Interviewer: What surface of the target does this binder cover?

Designer: A mostly helical patch with adjoining loops, where aromatic and aliphatic side chains lie among charged ones. The target is a DUF3791 domain-containing protein from Coriobacteriia, and the binder is a nanobody. Every structure and binding outcome here is computed, not measured.

Interviewer: The target sequence is: MTERTAREIDFSVFLIHRVAESWRKTPSETFRLLDDANIVSEYIVPFYDVLHTLGEERLVNDITELAKKRGVTL

The starting nanobody is: QWQLVESGGGLVQAGGSLRLSCTASGFAVPQYSFGWYRQTAGNEREWVAFIWLIDVIAYADSVKGRFTISRDNAKNTVYLQMNSLKPEDTAVYYCATTVDIRKYELSWGQGTPVTVSS

Predicted structure:
């Protein structure tokens, strides 16, 4: 595993845990909801270069808004 | 098959403006997130602007206030308006999205070169 790939995984795991905290759900349930909505595959992982430079609170808010628009019930 | 084509690059004097276009075929631009990246010789591509399908927009600190990302659904095109250009903005500019079946990876256009002279 490359160092960059390790950073992408670590960041994605960190971000999902912070979203889970905000949603008051488990990390496992939160991952499933985000993955079912294609947010992990189309946003969190591929745009790592953008996202790791942004503020955590902003990221959680943005992901929450996208999830709502994609039909995730919170 | 899908395609991304960047255009609008060229030579411009410092302080000038350019508008880059990223025109998509084979998929609808409003359904995807897009990033503009740039690359100088010998360096990795760096992110400059990002737009999500719900109009969430972000910019790299080096271009904030000077660059604006937007999209035109009727033309199936994403734009990068670059104002107050500096020689440091000289690079090949690429647009990127996740339209490919191989999710988790960006798909890229061929790039459009921008040169900003003193």
């Amino acid at each position: 595993m490359t160092e960059r790939t390790a950073r992408e995984i670590d960041f994605s795991v960190f971000l999902i845990h912070r979203v889970a905290e905000s949603w008051r759900k488990t990390p496992s349930e939160t991952f499933r909801l985000l993955d079912d909505a294609n947010i992990v595959s189309e946003y969190i992982v591929p745009f790592y270069d953008v996202l790791h430079t942004l503020g955590e609170e902003r990221l959680v808010n943005d992901i929450t808004e996208l999830a709502k628009k994609r039909g995730v019930t919170l | 098959q899908w395609q991304l084509v960047e255009s609008g690059g060229g030579l411009v004097q410092a302080g000038g403006s350019l508008r880059l276009s990223c025109t998509a075929s084979g998929f609808a631009v409003p359904q995807y997130s897009f990033g503009w990246y740039r690359q100088t010789a010998g360096n990795e591509r760096e992110w400059v602007a990002f737009i999500w399908l719900i109009d969430v927009i972000a910019y790299a600190d080096s271009v904030k206030g000077r660059f604006t990302i937007s999209r035109d659904n009727a033309k199936n095109t994403v734009y990068l308006q670059m104002n107050s250009l500096k020689p440091e903005d000289t690079a090949v500019y690429y647009c990127a999205t996740t339209v490919d079946i191989r999710k988790y990876e960006l798909s890229w256009g061929q790039g459009t070169p921008v040169t900003v002279s003193s």

Numbering runs sequentially along each chain, without an antibody scheme. What does E105P do?

Designer: Glu105, in the binder's CDR3, only grazes target Pro46. With proline, the candidate is far less likely to bind, by the model, and has no reliable placement. So slight a contact doesn't explain that; proline may restrict the backbone in a way the loop cannot accept. The starting design remains the template, the best so far, on which each mutation is made.

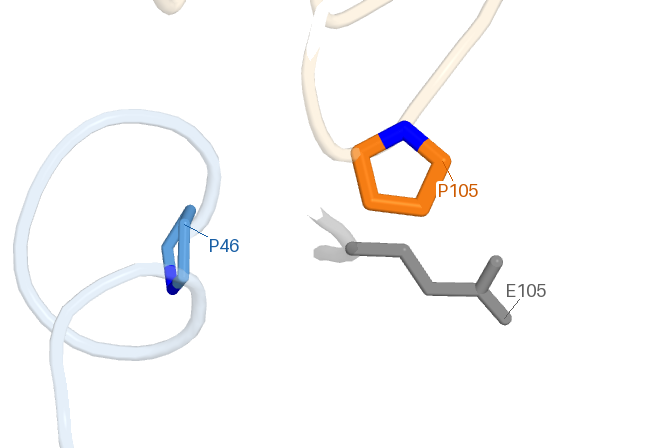
E105P beside target Pro46, with the old side chain gray, the new one orange and target residues blue. These views use one predicted model apiece and draw its polar contacts as dashes; the text goes by what most predictions agree on, which may be fewer bonds.

Interviewer: And I57Y, in CDR2?

Designer: Binder Ile57 makes a backbone hydrogen bond to target Arg58. The model finds this candidate about as likely to bind, so the template stays. Tyrosine keeps the bond, which presumably depends little on the side chain.

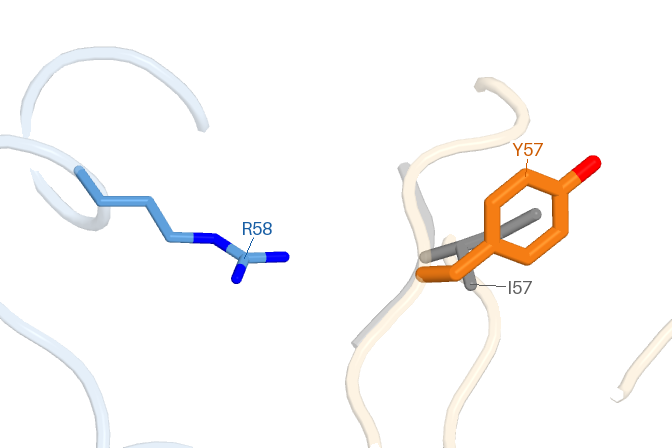
I57Y with target Arg58.

Interviewer: What about S33Y?

Designer: Ser33, in CDR1, rests against target Phe47. Predicted binding becomes far less likely, and serine stays. No dependable pose emerges, but a plausible reading is that the ring is too large for the space serine occupies.

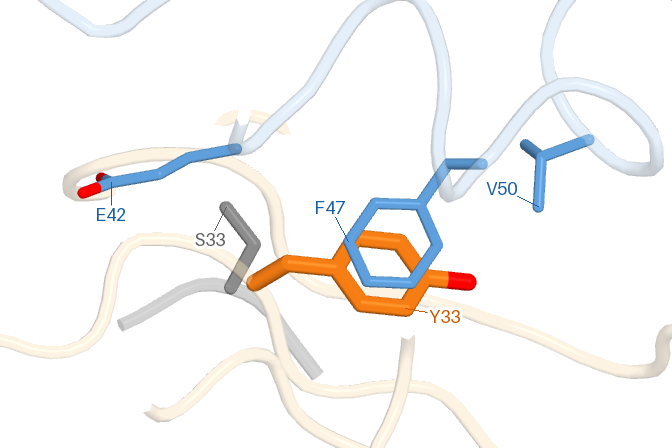
S33Y laid onto the earlier design's pose, with target Glu42, Phe47 and Val50.

Interviewer: How does T98A fare?

Designer: Thr98, in CDR3, lies against target Glu42 and Pro46. This candidate is more likely to bind, by the model, and becomes the template. Alanine keeps both contacts. Elsewhere, binder Gln31 gains a backbone hydrogen bond to target Arg70, binder Tyr32 meets target Glu42, and binder Tyr104 hydrogen-bonds to target Asp35. Removing a branched side chain may let the neighbouring loops settle closer.

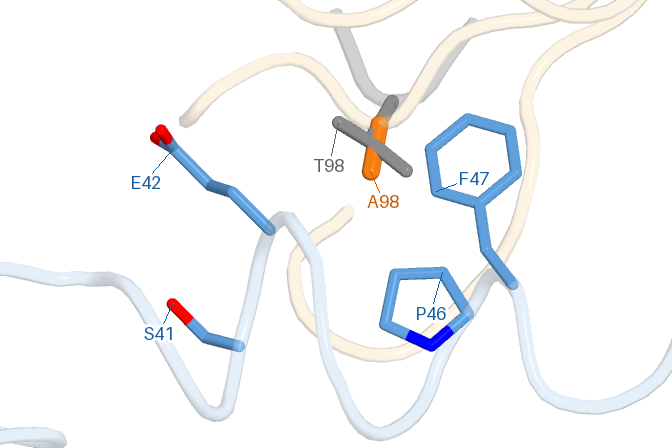
T98A among target Ser41, Glu42, Pro46 and Phe47.

Interviewer: What happens with I57E?

Designer: Binder Ile57 still has its backbone bond to target Arg58. The predicted chance of binding is essentially unchanged, and isoleucine stays. Glutamate keeps that bond but adds no salt bridge to the arginine. As with tyrosine, the main chain seems to do the work.

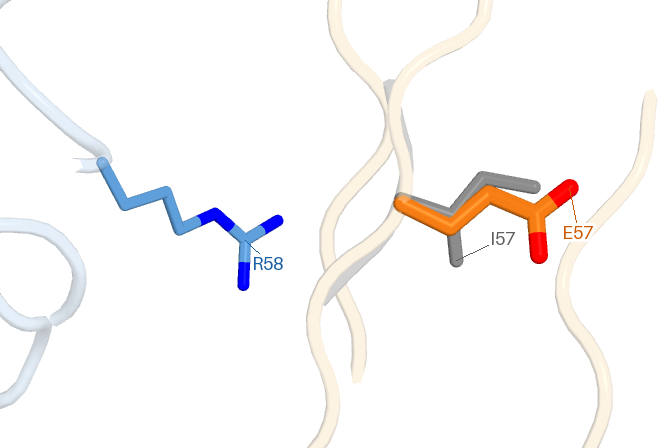
I57E with target Arg58.

Interviewer: And A96V?

Designer: Ala96, at the base of CDR3, just brushes target Phe47. The candidate is about as likely to bind as the template, by the model, and isn't carried forward. Valine has no consistent target contact. Binder Tyr37 gains a hydrogen bond to target Asp49 and binder Ala98 reaches target Phe47, while binder Tyr104 loses its bond to target Asp35. Those shifts may cancel out.

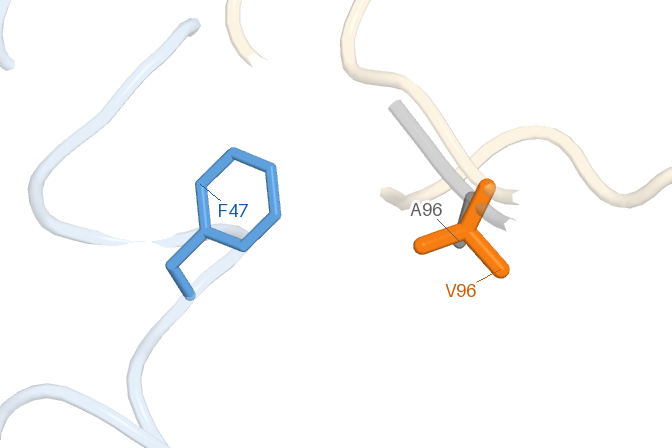
A96V near target Phe47.

Interviewer: What does F50Q do?

Designer: Phe50, in CDR2, sits against target Tyr43, Phe47 and Val50. Glutamine makes binding far less likely in the model, which cannot place the binder with confidence. A polar amide is probably a poor substitute for a ring in that hydrophobic cluster. The template keeps phenylalanine.

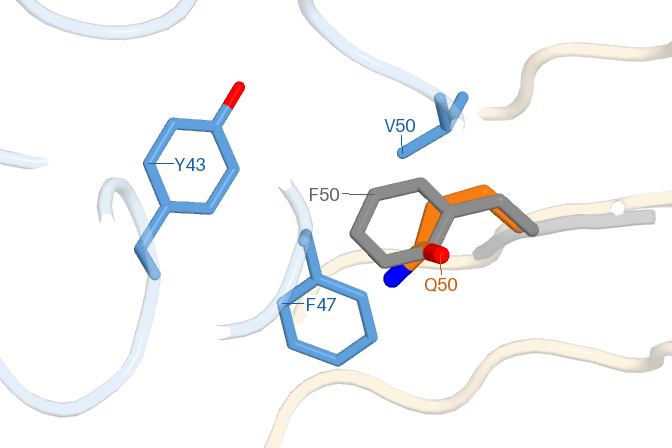
F50Q with target Tyr43, Phe47 and Val50.

Interviewer: How about T97L?

Designer: Thr97, in CDR3, makes only glancing contact with target Phe47. By the model, this candidate is much less likely to bind, so threonine stays. There is no trustworthy pose, and the old contact explains little. Leucine may disturb how the base of the loop folds.

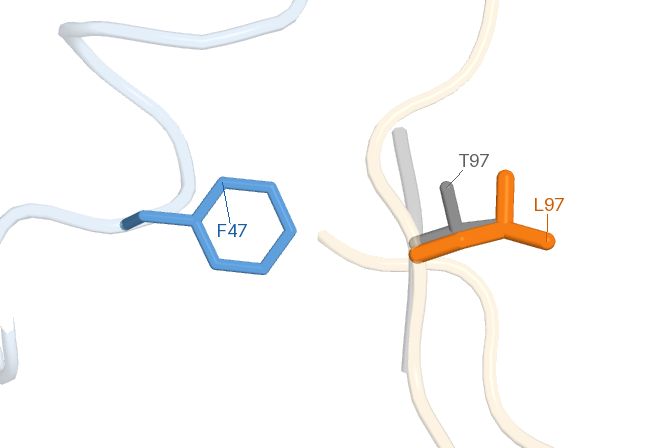
T97L near target Phe47.

Interviewer: And I101S?

Designer: Ile101, in CDR3, has no lasting contact with the target. Serine makes predicted binding more likely and joins the template. It forms a backbone hydrogen bond to target Ser41 and lies against target Glu42. Binder Asp100 is no longer close to the like charge of that glutamate, and binder Trp52 gains contact with target Asp62 and Ile63. Meanwhile, binder Lys103 loses its hydrogen bond to target Asn38 and its contact with target Ser41. The new bond and reduced repulsion plausibly outweigh those losses.

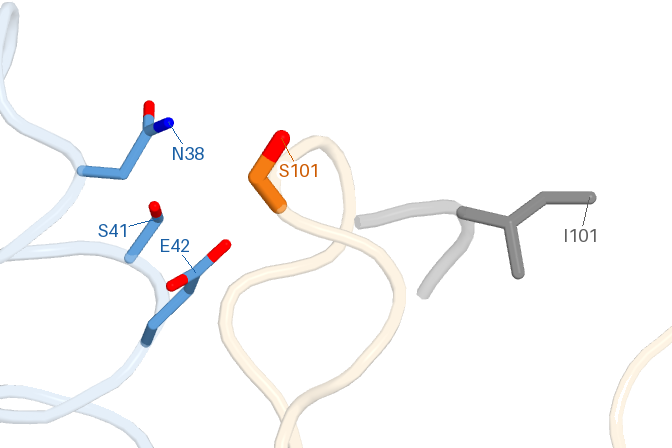
I101S, with the old binder laid onto the new pose, beside target Asn38, Ser41 and Glu42.

Interviewer: What comes of V56S?

Designer: Val56, in CDR2, leans on target Asp62. The model rates this candidate more likely to bind, and it becomes the template. Serine hydrogen-bonds to both Arg58 and Asp62 of the target. A hydroxyl probably suits this charged spot because it offers polar partners something valine's methyl groups cannot.

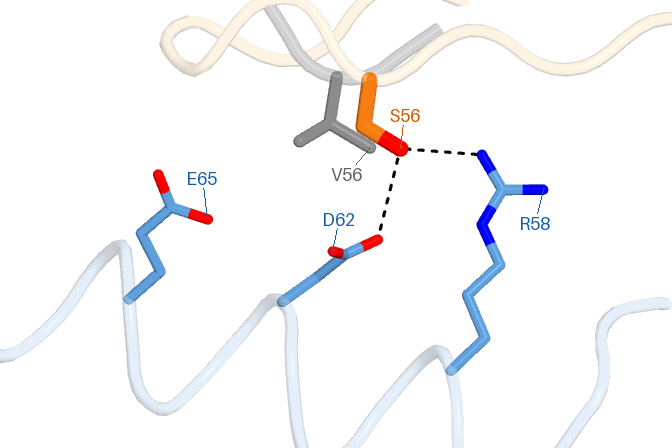
V56S with target Arg58, Asp62 and Glu65.

Interviewer: And S33W?

Designer: Binder Ser33 still rests on target Phe47. With tryptophan, binding is far less likely by the model, and the template is unchanged. Yet the new ring touches target Glu42, Tyr43, Phe47, Leu66 and Arg70. Wider contact need not mean a better fit: taken with tyrosine, this suggests that bulk here disrupts how the binder sits.

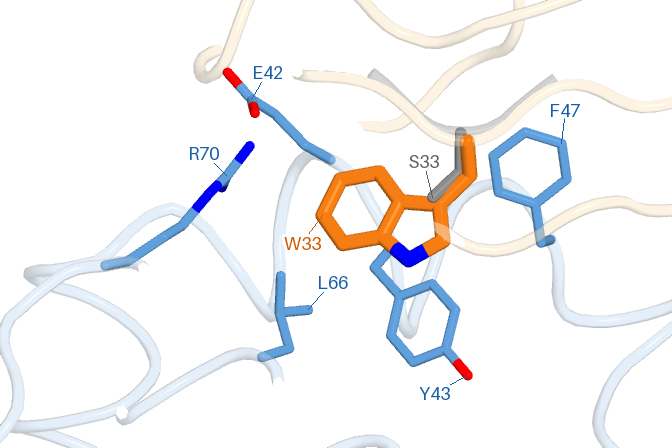
S33W among target Glu42, Tyr43, Phe47, Leu66 and Arg70.

Interviewer: What about A96I?

Designer: Binder Ala96 only skims target Phe47. This candidate comes out less likely to bind in the prediction, so alanine stays. Isoleucine does press against that ring, and binder Tyr37 bonds to target Asp49. However, binder Trp52 trades target Asp62 and Leu66 for Val50 and Leu51, and binder Ser101 loses its backbone bond to target Ser41. Valine's bulk seems tolerable here, whereas the larger isoleucine may shift the binder too far.

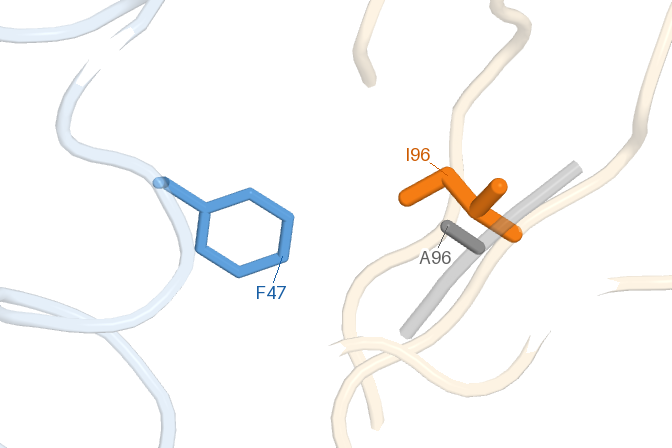
A96I beside target Phe47.

Interviewer: How does G35S do?

Designer: Gly35, in CDR1, scarcely meets target Phe47. Serine leaves the candidate less likely to bind, by the model, and glycine stays. The new side chain contacts that ring, while binder Tyr37 touches and hydrogen-bonds to target Asp49. These gains don't explain the decline, though crowding around target Phe47 is a possibility.

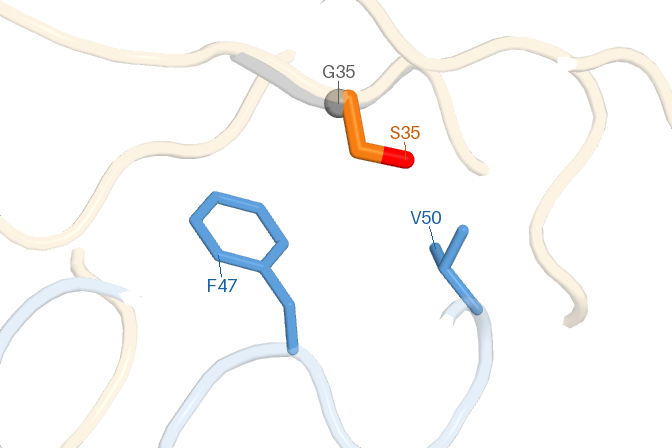
G35S with target Phe47 and Val50.

Interviewer: And W52S?

Designer: Trp52, in CDR2, lies across target Tyr43, Asp62 and Leu66. The model makes this candidate far more likely to bind, and it becomes the template. Serine only grazes target Tyr43, and binder Ala58 loses contact with target Leu54, so the contacts alone don't account for the gain. Perhaps the large ring keeps the surrounding interface from fitting comfortably.

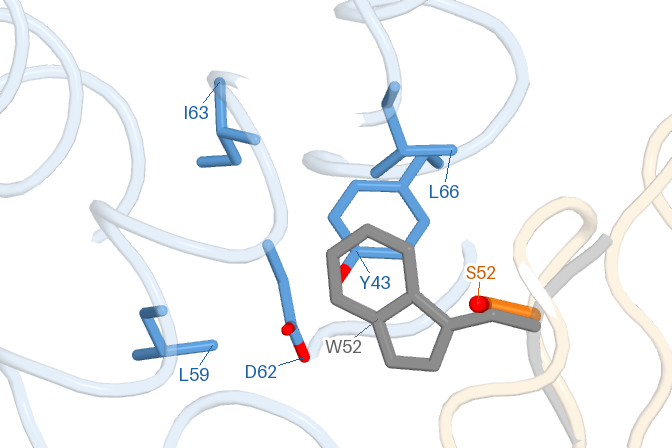
W52S among target Tyr43, Leu59, Asp62, Ile63 and Leu66.

Interviewer: What does Y104R do?

Designer: Tyr104, in CDR3, hydrogen-bonds to target Asp35 and rests on target Val40, Ser41 and Val45. Predicted binding is about equally likely with arginine, so tyrosine stays. Arginine forms a salt bridge with the same aspartate and keeps target Ser41 and Val45, but not Val40. The charge pairing may offset the lost packing.

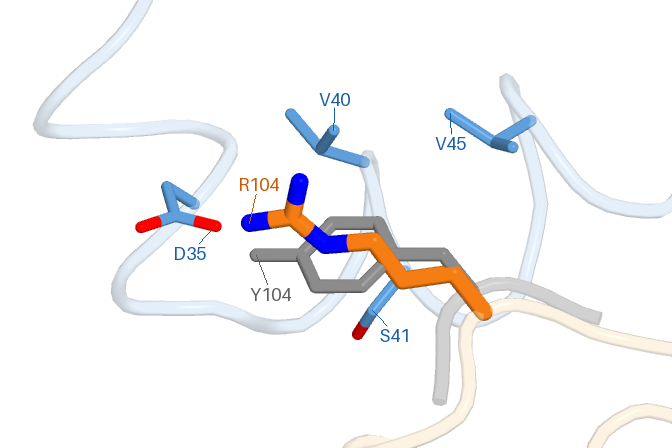
Y104R with target Asp35, Val40, Ser41 and Val45.

Interviewer: And I54Y?

Designer: Ile54, in CDR2, nestles against target Asp62, Glu65 and Leu66. By the model, the candidate is less likely to bind, and isoleucine stays. Tyrosine touches target Glu65 and Lys69, giving up Asp62 and Leu66. The long ring probably fits this helix less snugly, sacrificing hydrophobic contact with the leucine.

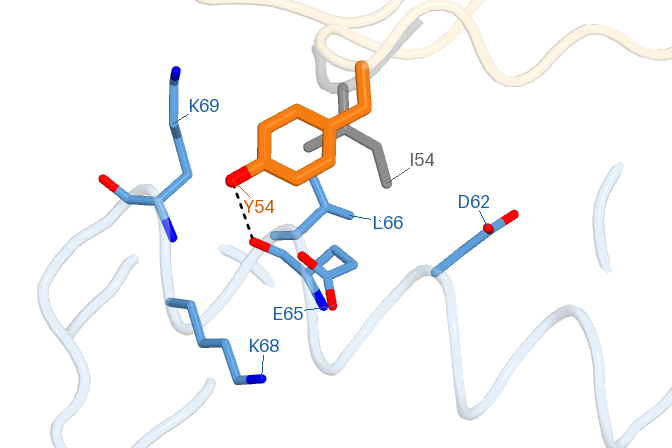
I54Y with target Asp62, Glu65, Leu66, Lys68 and Lys69.

Interviewer: Which design ranks highest overall?

Designer: The one carrying T98A+I101S+V56S+W52S. It is far more likely to bind than the start, by the model, and its interface is predicted with confidence.

Its sequence is: QWQLVESGGGLVQAGGSLRLSCTASGFAVPQYSFGWYRQTAGNEREWVAFISLIDSIAYADSVKGRFTISRDNAKNTVYLQMNSLKPEDTAVYYCATAVDSRKYELSWGQGTPVTVSS

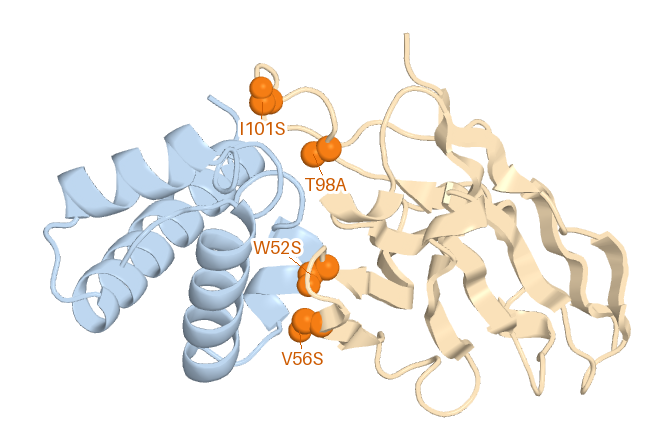
The whole final complex, with the target pale blue, the binder pale orange and side chains that differ from the start as orange spheres.

Interviewer: So what does this target want from a binder?

Designer: The predictions favor a hydrophobic centre, with binder Phe50 against target Tyr43, Phe47 and Val50, and an aliphatic Ile54 reaching target Leu66. Binder Trp47, Leu53 and Leu106 add packing, though no candidate tests them.

Around that centre, they favor small binder side chains: serine at 52, alanine at 98, serine at 56 to hydrogen-bond with target Arg58 and Asp62, and serine at 101, with its backbone bond to target Ser41. Binder position 104 can reach target Asp35 with tyrosine or arginine, and position 57 keeps its backbone bond with quite different side chains.

They disfavor crowding target Phe47, whether with large rings at binder position 33, serine at 35, isoleucine at 96 or leucine at 97. They also disfavor glutamine at 50, tyrosine at 54 and proline at 105. On this surface, the predictions favor leaving room around the hydrophobic centre over adding bulk to touch more of the target.